Researcher: The target is the crossover junction endodeoxyribonuclease RuvC from Candidatus Vogelbacteria.

Target sequence: MLILGIDPGYDRLGLAVIQKLPHQKETLLESCCITSAKQDEFSRRLATLGEPIVSILNRLPIDGIAIENLFVTKNQKTATRVAEVRGMILYLAGSKKIPVIEFTPPAIKLAVTGFGRADKKQVTAMAQKLLAIPPETKRLDDEFDAMVIALAGLAHASTWLK

Starting minibinder: DDDDEDEEEKFKKLRRKMKKLYRDLKKLLKKLSNEELREEVKELLEVLKNMIKHPGSPEGFHVHQYLYERIQDLAVNIKEKAKQ

Here is the predicted structure of the unmutated complex.
């Protein structure tokens, strides 16, 4: 089972692919943080963010895509652009008939720590243990957030992947 | 199908399993001398404590079941490492 977790953003987008085989520990196959150049026009920024997703979907037999919900209450201009990025992701998933699950931030925290109001330290510690990532490893927050989203997808796998 | 059982009974059964695992891990922690393994057990205990204190809604049952099983697997691995 391969799950692609996506932390959707306009300036930065996090990606993580997690594999779960029967009777085996979860493994991180790959992860990255994609940045788009602020000086590029939006259509080019979308292409920059989408290219690595297309590459993953063409190279790996992704069983499902887990994505974080849109936050509407923060910044309307940013929320519109993030919604467009999410629309691109949903199109790519639909074109390949890949199921998508969406999570709120509390649902993601619950999936990794057992507690929906867990702090960042608790989330990080448990995700590192589940994926066997050394605590001293440095990664961008967006990349790590994608890993946690993918783990949430895995925790719910029986409800959306068949 | 477990869905025909009382939802409350499924949660109670899982909570009993989590409490037992919590006690077993506390005993393991007392026996461990390796600091890295002790830290691993402490983190697992924290997750179990959170699940026990916050039983959640029906949506949370699958997550608690998943984490319970992962903590069991991680505990087995810790015990095996401690023998080496």
């Amino acid at each position: 089972m391969l799950i692609l977790g996506i932390d959707p953003g306009y300036d930065r987008l996090g990606l993580a692919v997690i594999q779960k085989l029967p009777h085996q520990k979860e493994t991180l196959l790959e992860s990255c943080c994609i940045t788009s150049a602020k000086q590029d026009e939006f259509s080019r920024r979308l292409a920059t963010l989408g290219e690595p997703i297309v590459s993953i979907l063409n190279r790996l037999p992704i069983d499902g895509i887990a994505i974080e919900n849109l936050f509407v209450t923060k910044n309307q201009k940013t929320a519109t652009r993030v919604a467009e990025v999410r629309g691109m992701i949903l199109y790519l998933a639909g074109s390949k008939k890949i199921p998508v699950i969406e999570f709120t931030p509390p649902a993601i925290k619950l999936a990794v720590t057992g507690f929906g109001r867990a702090d960042k330290k608790q989330v990080t510690a448990m995700a590192q243990k589940l994926l066997a990532i050394p605590p001293e490893t440095k990664r961008l927050d967006d990349e790590f957030d994608a890993m946690v989203i993918a783990l949430a997808g895995l925790a719910h796998a029986s409800t959306w992947l068949k | 199908d477990d869905d025909d059982e009382d939802e409350e009974e499924k949660f109670k059964k899982l909570r009993r399993k989590m409490k037992k695992l919590y006690r077993d891990l506390k005993k393991l922690l007392k026996k461990l001398s390796n600091e890295e393994l002790r830290e691993e057990v402490k983190e697992l205990l924290e997750v179990l404590k959170n699940m026990i204190k916050h039983p959640g809604s029906p949506e949370g049952f699958h997550v608690h079941q998943y984490l319970y099983e992962r903590i069991q697997d991680l505990a087995v691995n810790i015990k095996e490492k401690a023998k080496q």

Modeller: All structures and binding effects here are computed, with nothing measured.

Researcher: The first mutant changes the binder's V to L at position 63 and Y to M at position 66. What happens?

Modeller: Both sit in helix 3. V63 rests against target L110, A111 and H156, while Y66 hydrogen-bonds to target E26 and lies on L154 and A155. The mutant is inferior by the score, so the starting design remains the template. No reliable bound arrangement emerges. Leucine may crowd its site and methionine lacks the hydroxyl, but the two effects cannot be separated.

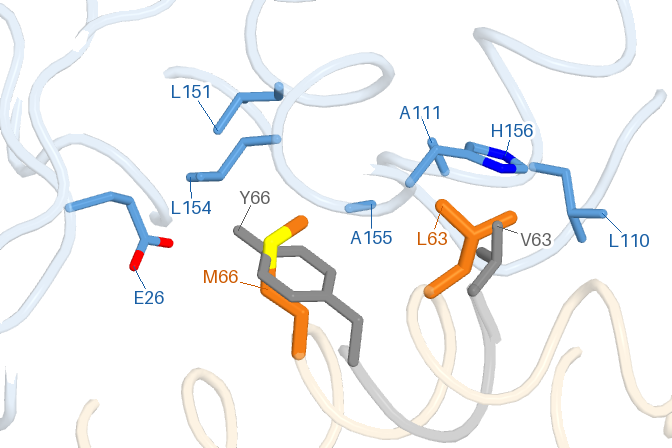
V to L at 63 and Y to M at 66 near target E26, A111 and A155, with old side chains gray, new ones orange and target residues blue. Each close-up shows one of several predicted models, with close polar atoms joined by dashes; a bond that most other predictions lack is treated as absent in the text.

Researcher: What about L to Y at position 74?

Modeller: L74, further along helix 3, leans on target K129. Computed binding goes down, and the template stays. The mutant's placement is too uncertain for contacts to explain why, though the ring may be too bulky.

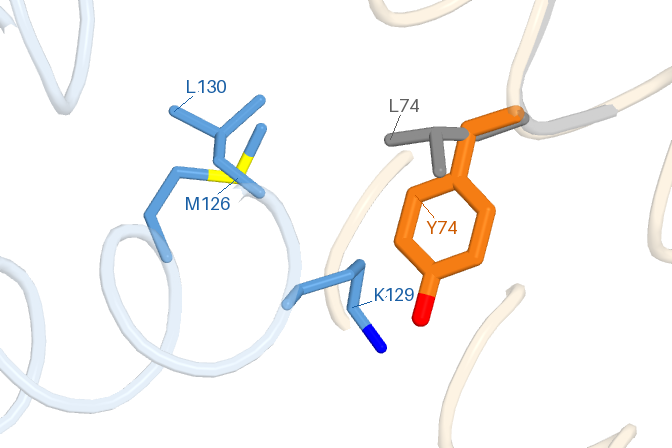
L to Y at 74, overlaid on the template's pose, near target M126, K129 and L130.

Researcher: And H to F at position 64?

Modeller: H64 in helix 3 only grazes target L110 and G114. This mutant is far superior by the score and becomes the template. F64 settles against L110, suggesting that a nonpolar ring suits this hydrophobic spot. Binder E40 now reaches target K129, and binder N50 meets G114 and hydrogen-bonds to the T113 backbone. Binder H54 and V63 lose touch with target F115 and L110 respectively, and binder R70 moves away from the like charge of target K20.

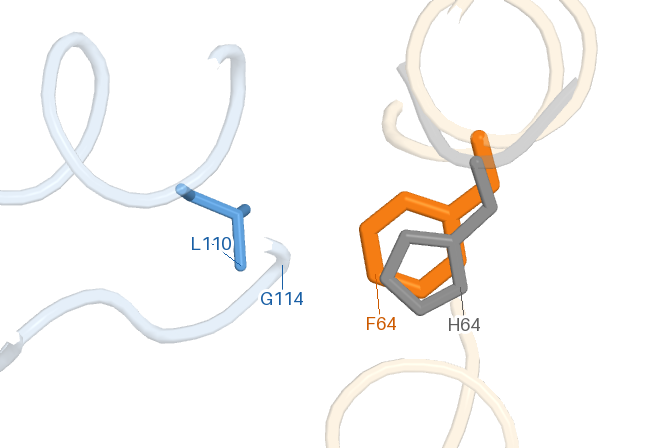
H to F at 64 beside target L110 and G114.

Researcher: How does H to V at position 62 fare?

Modeller: H62, also in helix 3, touches target T159. Computed binding goes up, and the edit joins the template. Valine keeps that contact, and binder F64 gains one with target G114. A compact nonpolar side chain may let the helix sit more snugly.

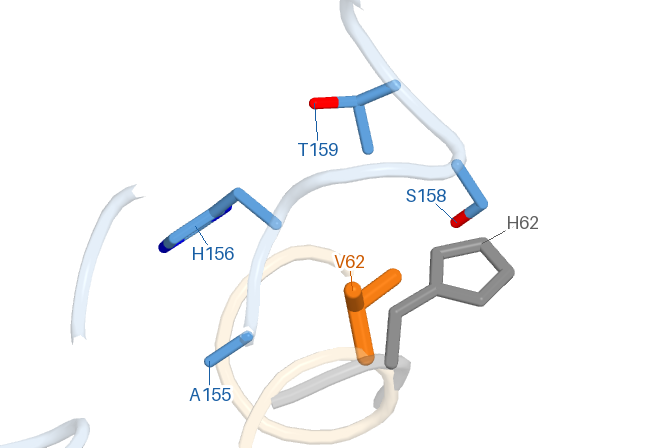
H to V at 62 near target H156, S158 and T159.

Researcher: What does R to K at position 70 do?

Modeller: R70 in helix 3 forms a salt bridge with target E26 and lies against L130. The mutant is inferior by the score and is dropped. Lysine keeps both interactions but comes near the positive target K20, while binder Y66 loses target L154. Repulsion may contribute, though perhaps only in this template.

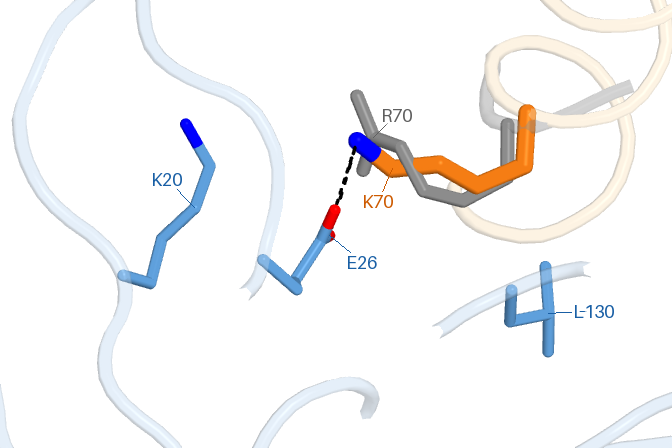
R to K at 70 among target K20, E26 and L130.

Researcher: Next is Y to L at position 66, with L to M at position 74.

Modeller: Y66 hydrogen-bonds to target E26 and covers L154 and A155, and L74 touches target K129. Computed binding goes down sharply, so neither edit is kept. L66 retains the hydrophobic contacts but loses E26, while M74 touches both K129 and M126. In helix 2, binder E40 loses target K129, V47 loses M126, and N50 loses its hydrogen bond to T113. The missing tyrosine hydroxyl is a plausible cause, but either edit could be responsible.

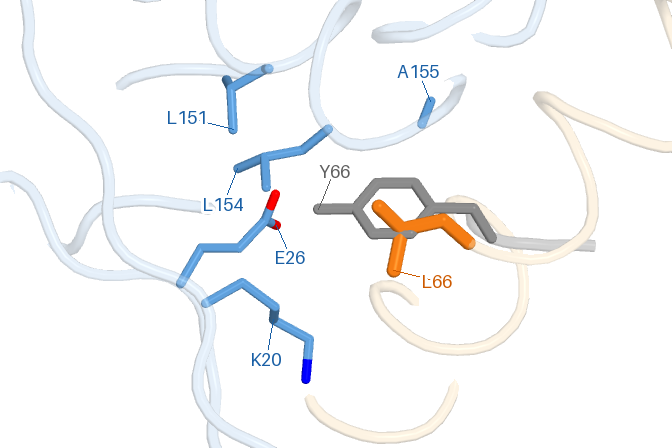
Y to L at 66 near target E26, L154 and A155.

Researcher: What of L to K at position 44, with V to L at position 63?

Modeller: L44 in helix 2 sits against target M126, and V63 against target L110, A111, A155 and H156. By the score the pair is far inferior, and the template stands. The prediction finds no dependable docking. A charge beside M126 could be costly, as could extra bulk at 63. Both mutants carrying L63 lose ground, but each has a second edit.

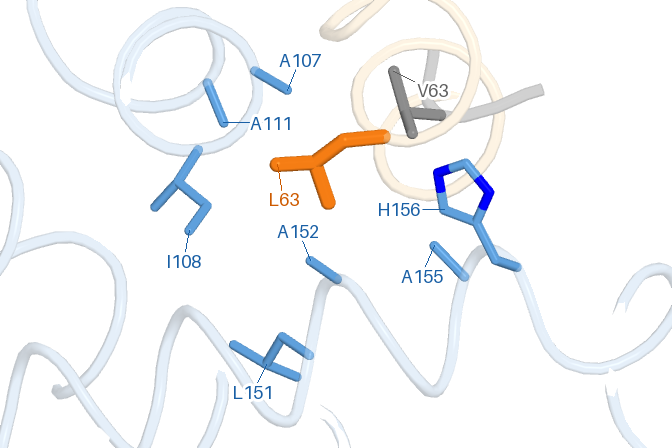
V to L at 63 near target A111, A155 and H156.

Researcher: And E to L at position 43, with V to P at position 63?

Modeller: E43 in helix 2 makes a salt bridge with target K129, and V63 still occupies the site around target A111 and H156. Computed binding goes up, and both edits enter the template. L43 lies on target A125 and M126, binder E40 takes over the salt bridge, and binder E46 hydrogen-bonds to target Q122. P63 keeps A111 and H156. Leucine probably adds hydrophobic cover, and compact proline is often tolerated near the start of a helix, but neither can claim the gain alone.

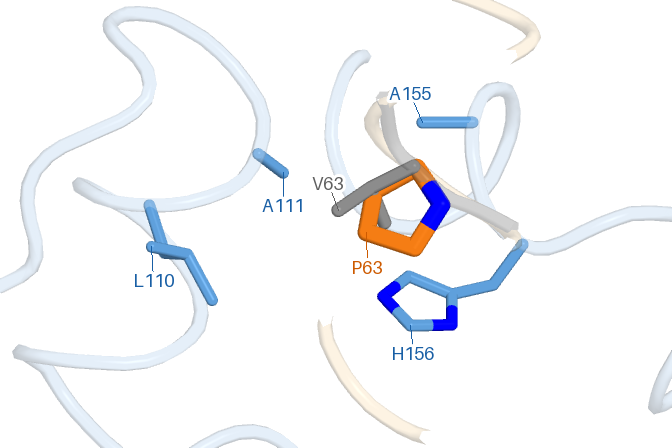
V to P at 63 near target L110, A111, A155 and H156.

Researcher: Does A to G at position 82 matter?

Modeller: A82, at the far end of helix 3, has no lasting contact with the target. Computed binding is about level, and the template keeps alanine. Glycine makes no steady contact either, which probably explains it.

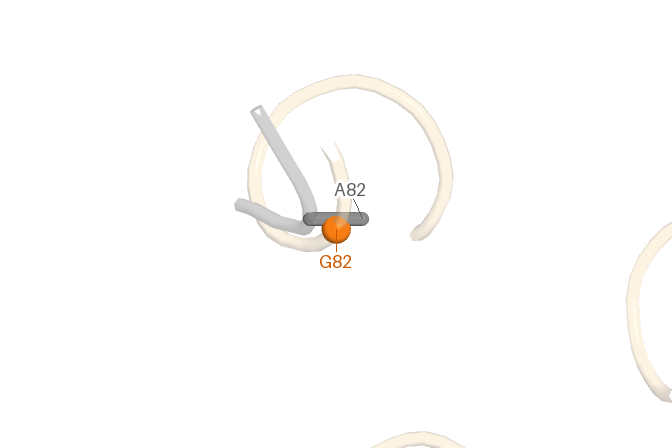
A to G at 82, with no target residue close enough to draw.

Researcher: What about L to K at position 43?

Modeller: L43 covers target A125 and M126. Lysine is inferior by the score, so leucine stays. K43 merely brushes A125, and binder L44 loses target M126. New contacts from binder V62 and L67 to target H156 and L130 evidently do not compensate. This patch seems to prefer a nonpolar partner.

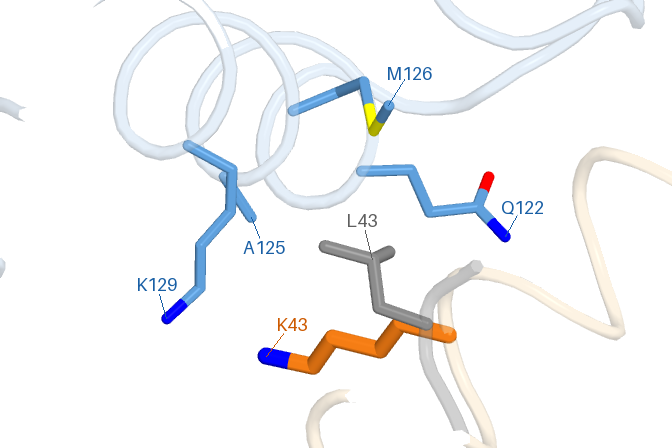
L to K at 43 near target Q122, A125, M126 and K129.

Researcher: And R to Y at position 70?

Modeller: R70 still pairs with target E26 and touches L130. Computed binding goes down steeply, and arginine is retained. Tyrosine touches target K25 and L130 and hydrogen-bonds to the backbone of K129 and L130, but the salt bridge is gone. Binder L44, Y66 and L74 also lose packing with target M126, E26 and K129 respectively. The new bonds apparently cannot offset the lost charge pair and looser fit.

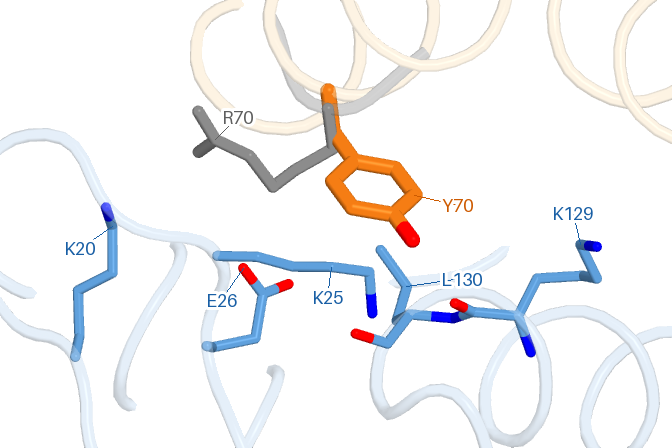
R to Y at 70 near target K25, E26, K129 and L130.

Researcher: How does R to K at position 70 do in the current template?

Modeller: Arginine has the same partners, target E26 and L130. This time the mutant is about equal by the score, and the template is unchanged. Lysine again keeps the salt bridge and approaches target K20, but binder Y66 holds on to target L154. So nearness to K20 need not be costly, and lysine's effect appears to depend on the surrounding fit.

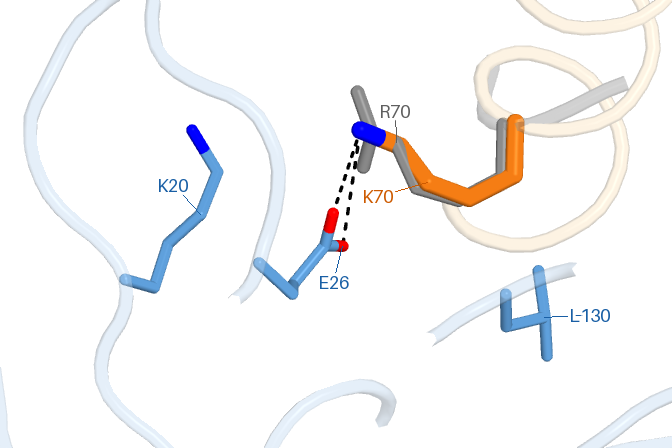
R to K at 70 beside target K20, E26 and L130.

Researcher: What happens with E to D at position 40?

Modeller: E40 in helix 2 forms a salt bridge with target K129. Computed binding holds roughly steady, and glutamate stays. Aspartate makes the same bridge, suggesting that side-chain length matters little here.

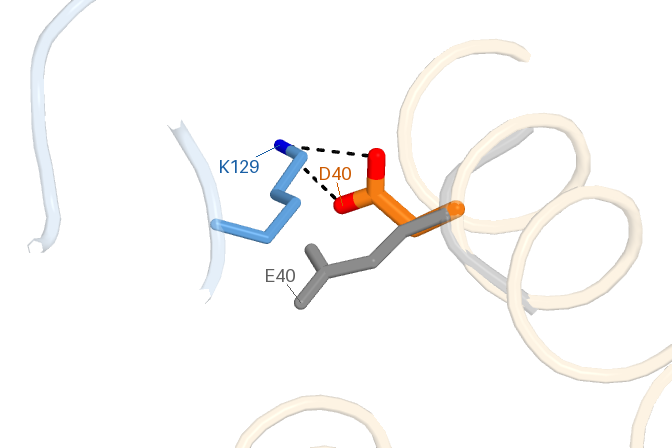
E to D at 40 beside target K129.

Researcher: And L to M at position 67?

Modeller: L67 in helix 3 nestles against target V112 and T113. The mutant comes out inferior by the score and is set aside. Methionine leaves both for target L130, while binder V62 gains target H156. Branched leucine probably fills this spot better than a flexible, unbranched chain.

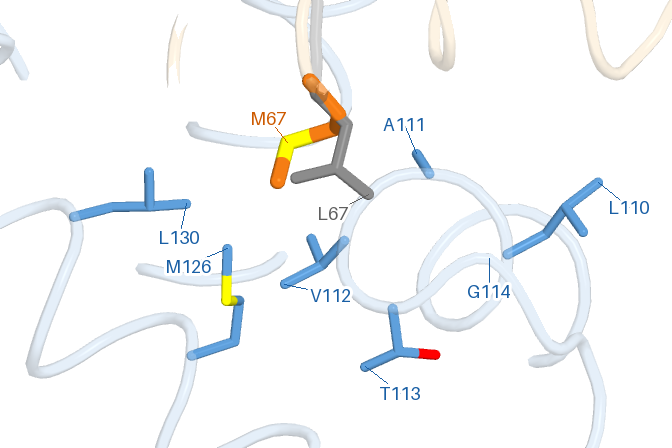
L to M at 67 near target V112, T113 and L130.

Researcher: What about E to P at position 46?

Modeller: E46 in helix 2 hydrogen-bonds to target Q122. Computed binding hardly moves, so the template is kept. Proline only skims Q122, while binder L43, V62 and L67 gain target K129, H156 and L130 respectively. Either the hydrogen bond contributes little or these contacts make up for it.

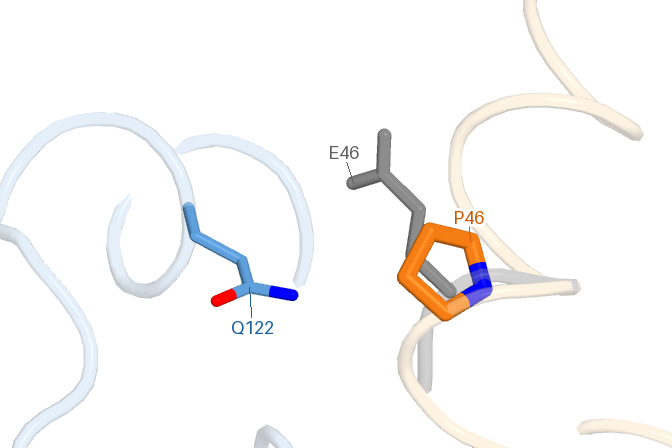
E to P at 46 beside target Q122.

Researcher: Which design is best overall?

Modeller: The one carrying L43, V62, P63 and F64. It is far superior to the start by the score, and its interface is confidently predicted.

Final sequence: DDDDEDEEEKFKKLRRKMKKLYRDLKKLLKKLSNEELREEVKLLLEVLKNMIKHPGSPEGFVPFQYLYERIQDLAVNIKEKAKQ

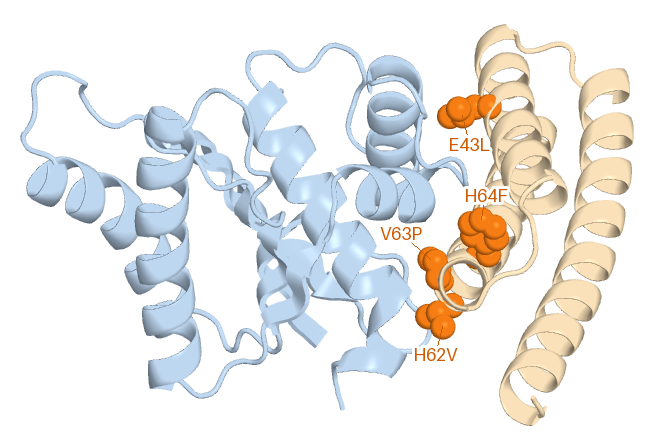
The final complex, with the target pale blue, the binder pale orange and side chains that differ from the start as orange spheres.

Researcher: What does this target want from a binder?

Modeller: The predictions favor two helices with a nonpolar center and polar edges. On binder helix 3, they favor F64 against target L110 and G114, compact residues at 62 and 63 by T159, A111 and H156, and L67 against V112 and T113. Target E26 pairs with binder Y66 and a positive residue at 70, most dependably arginine.

On binder helix 2, L43, L44 and V47 cover target M126, N50 hydrogen-bonds to the T113 backbone, and either acidic residue at 40 pairs with K129.

The predictions disfavor binder lysine at 43, methionine at 67 and tyrosine at 70 or 74. Lysine at 44, leucine at 63, methionine at 74 and replacing Y66 also warrant caution, though the evidence against them comes only from paired edits.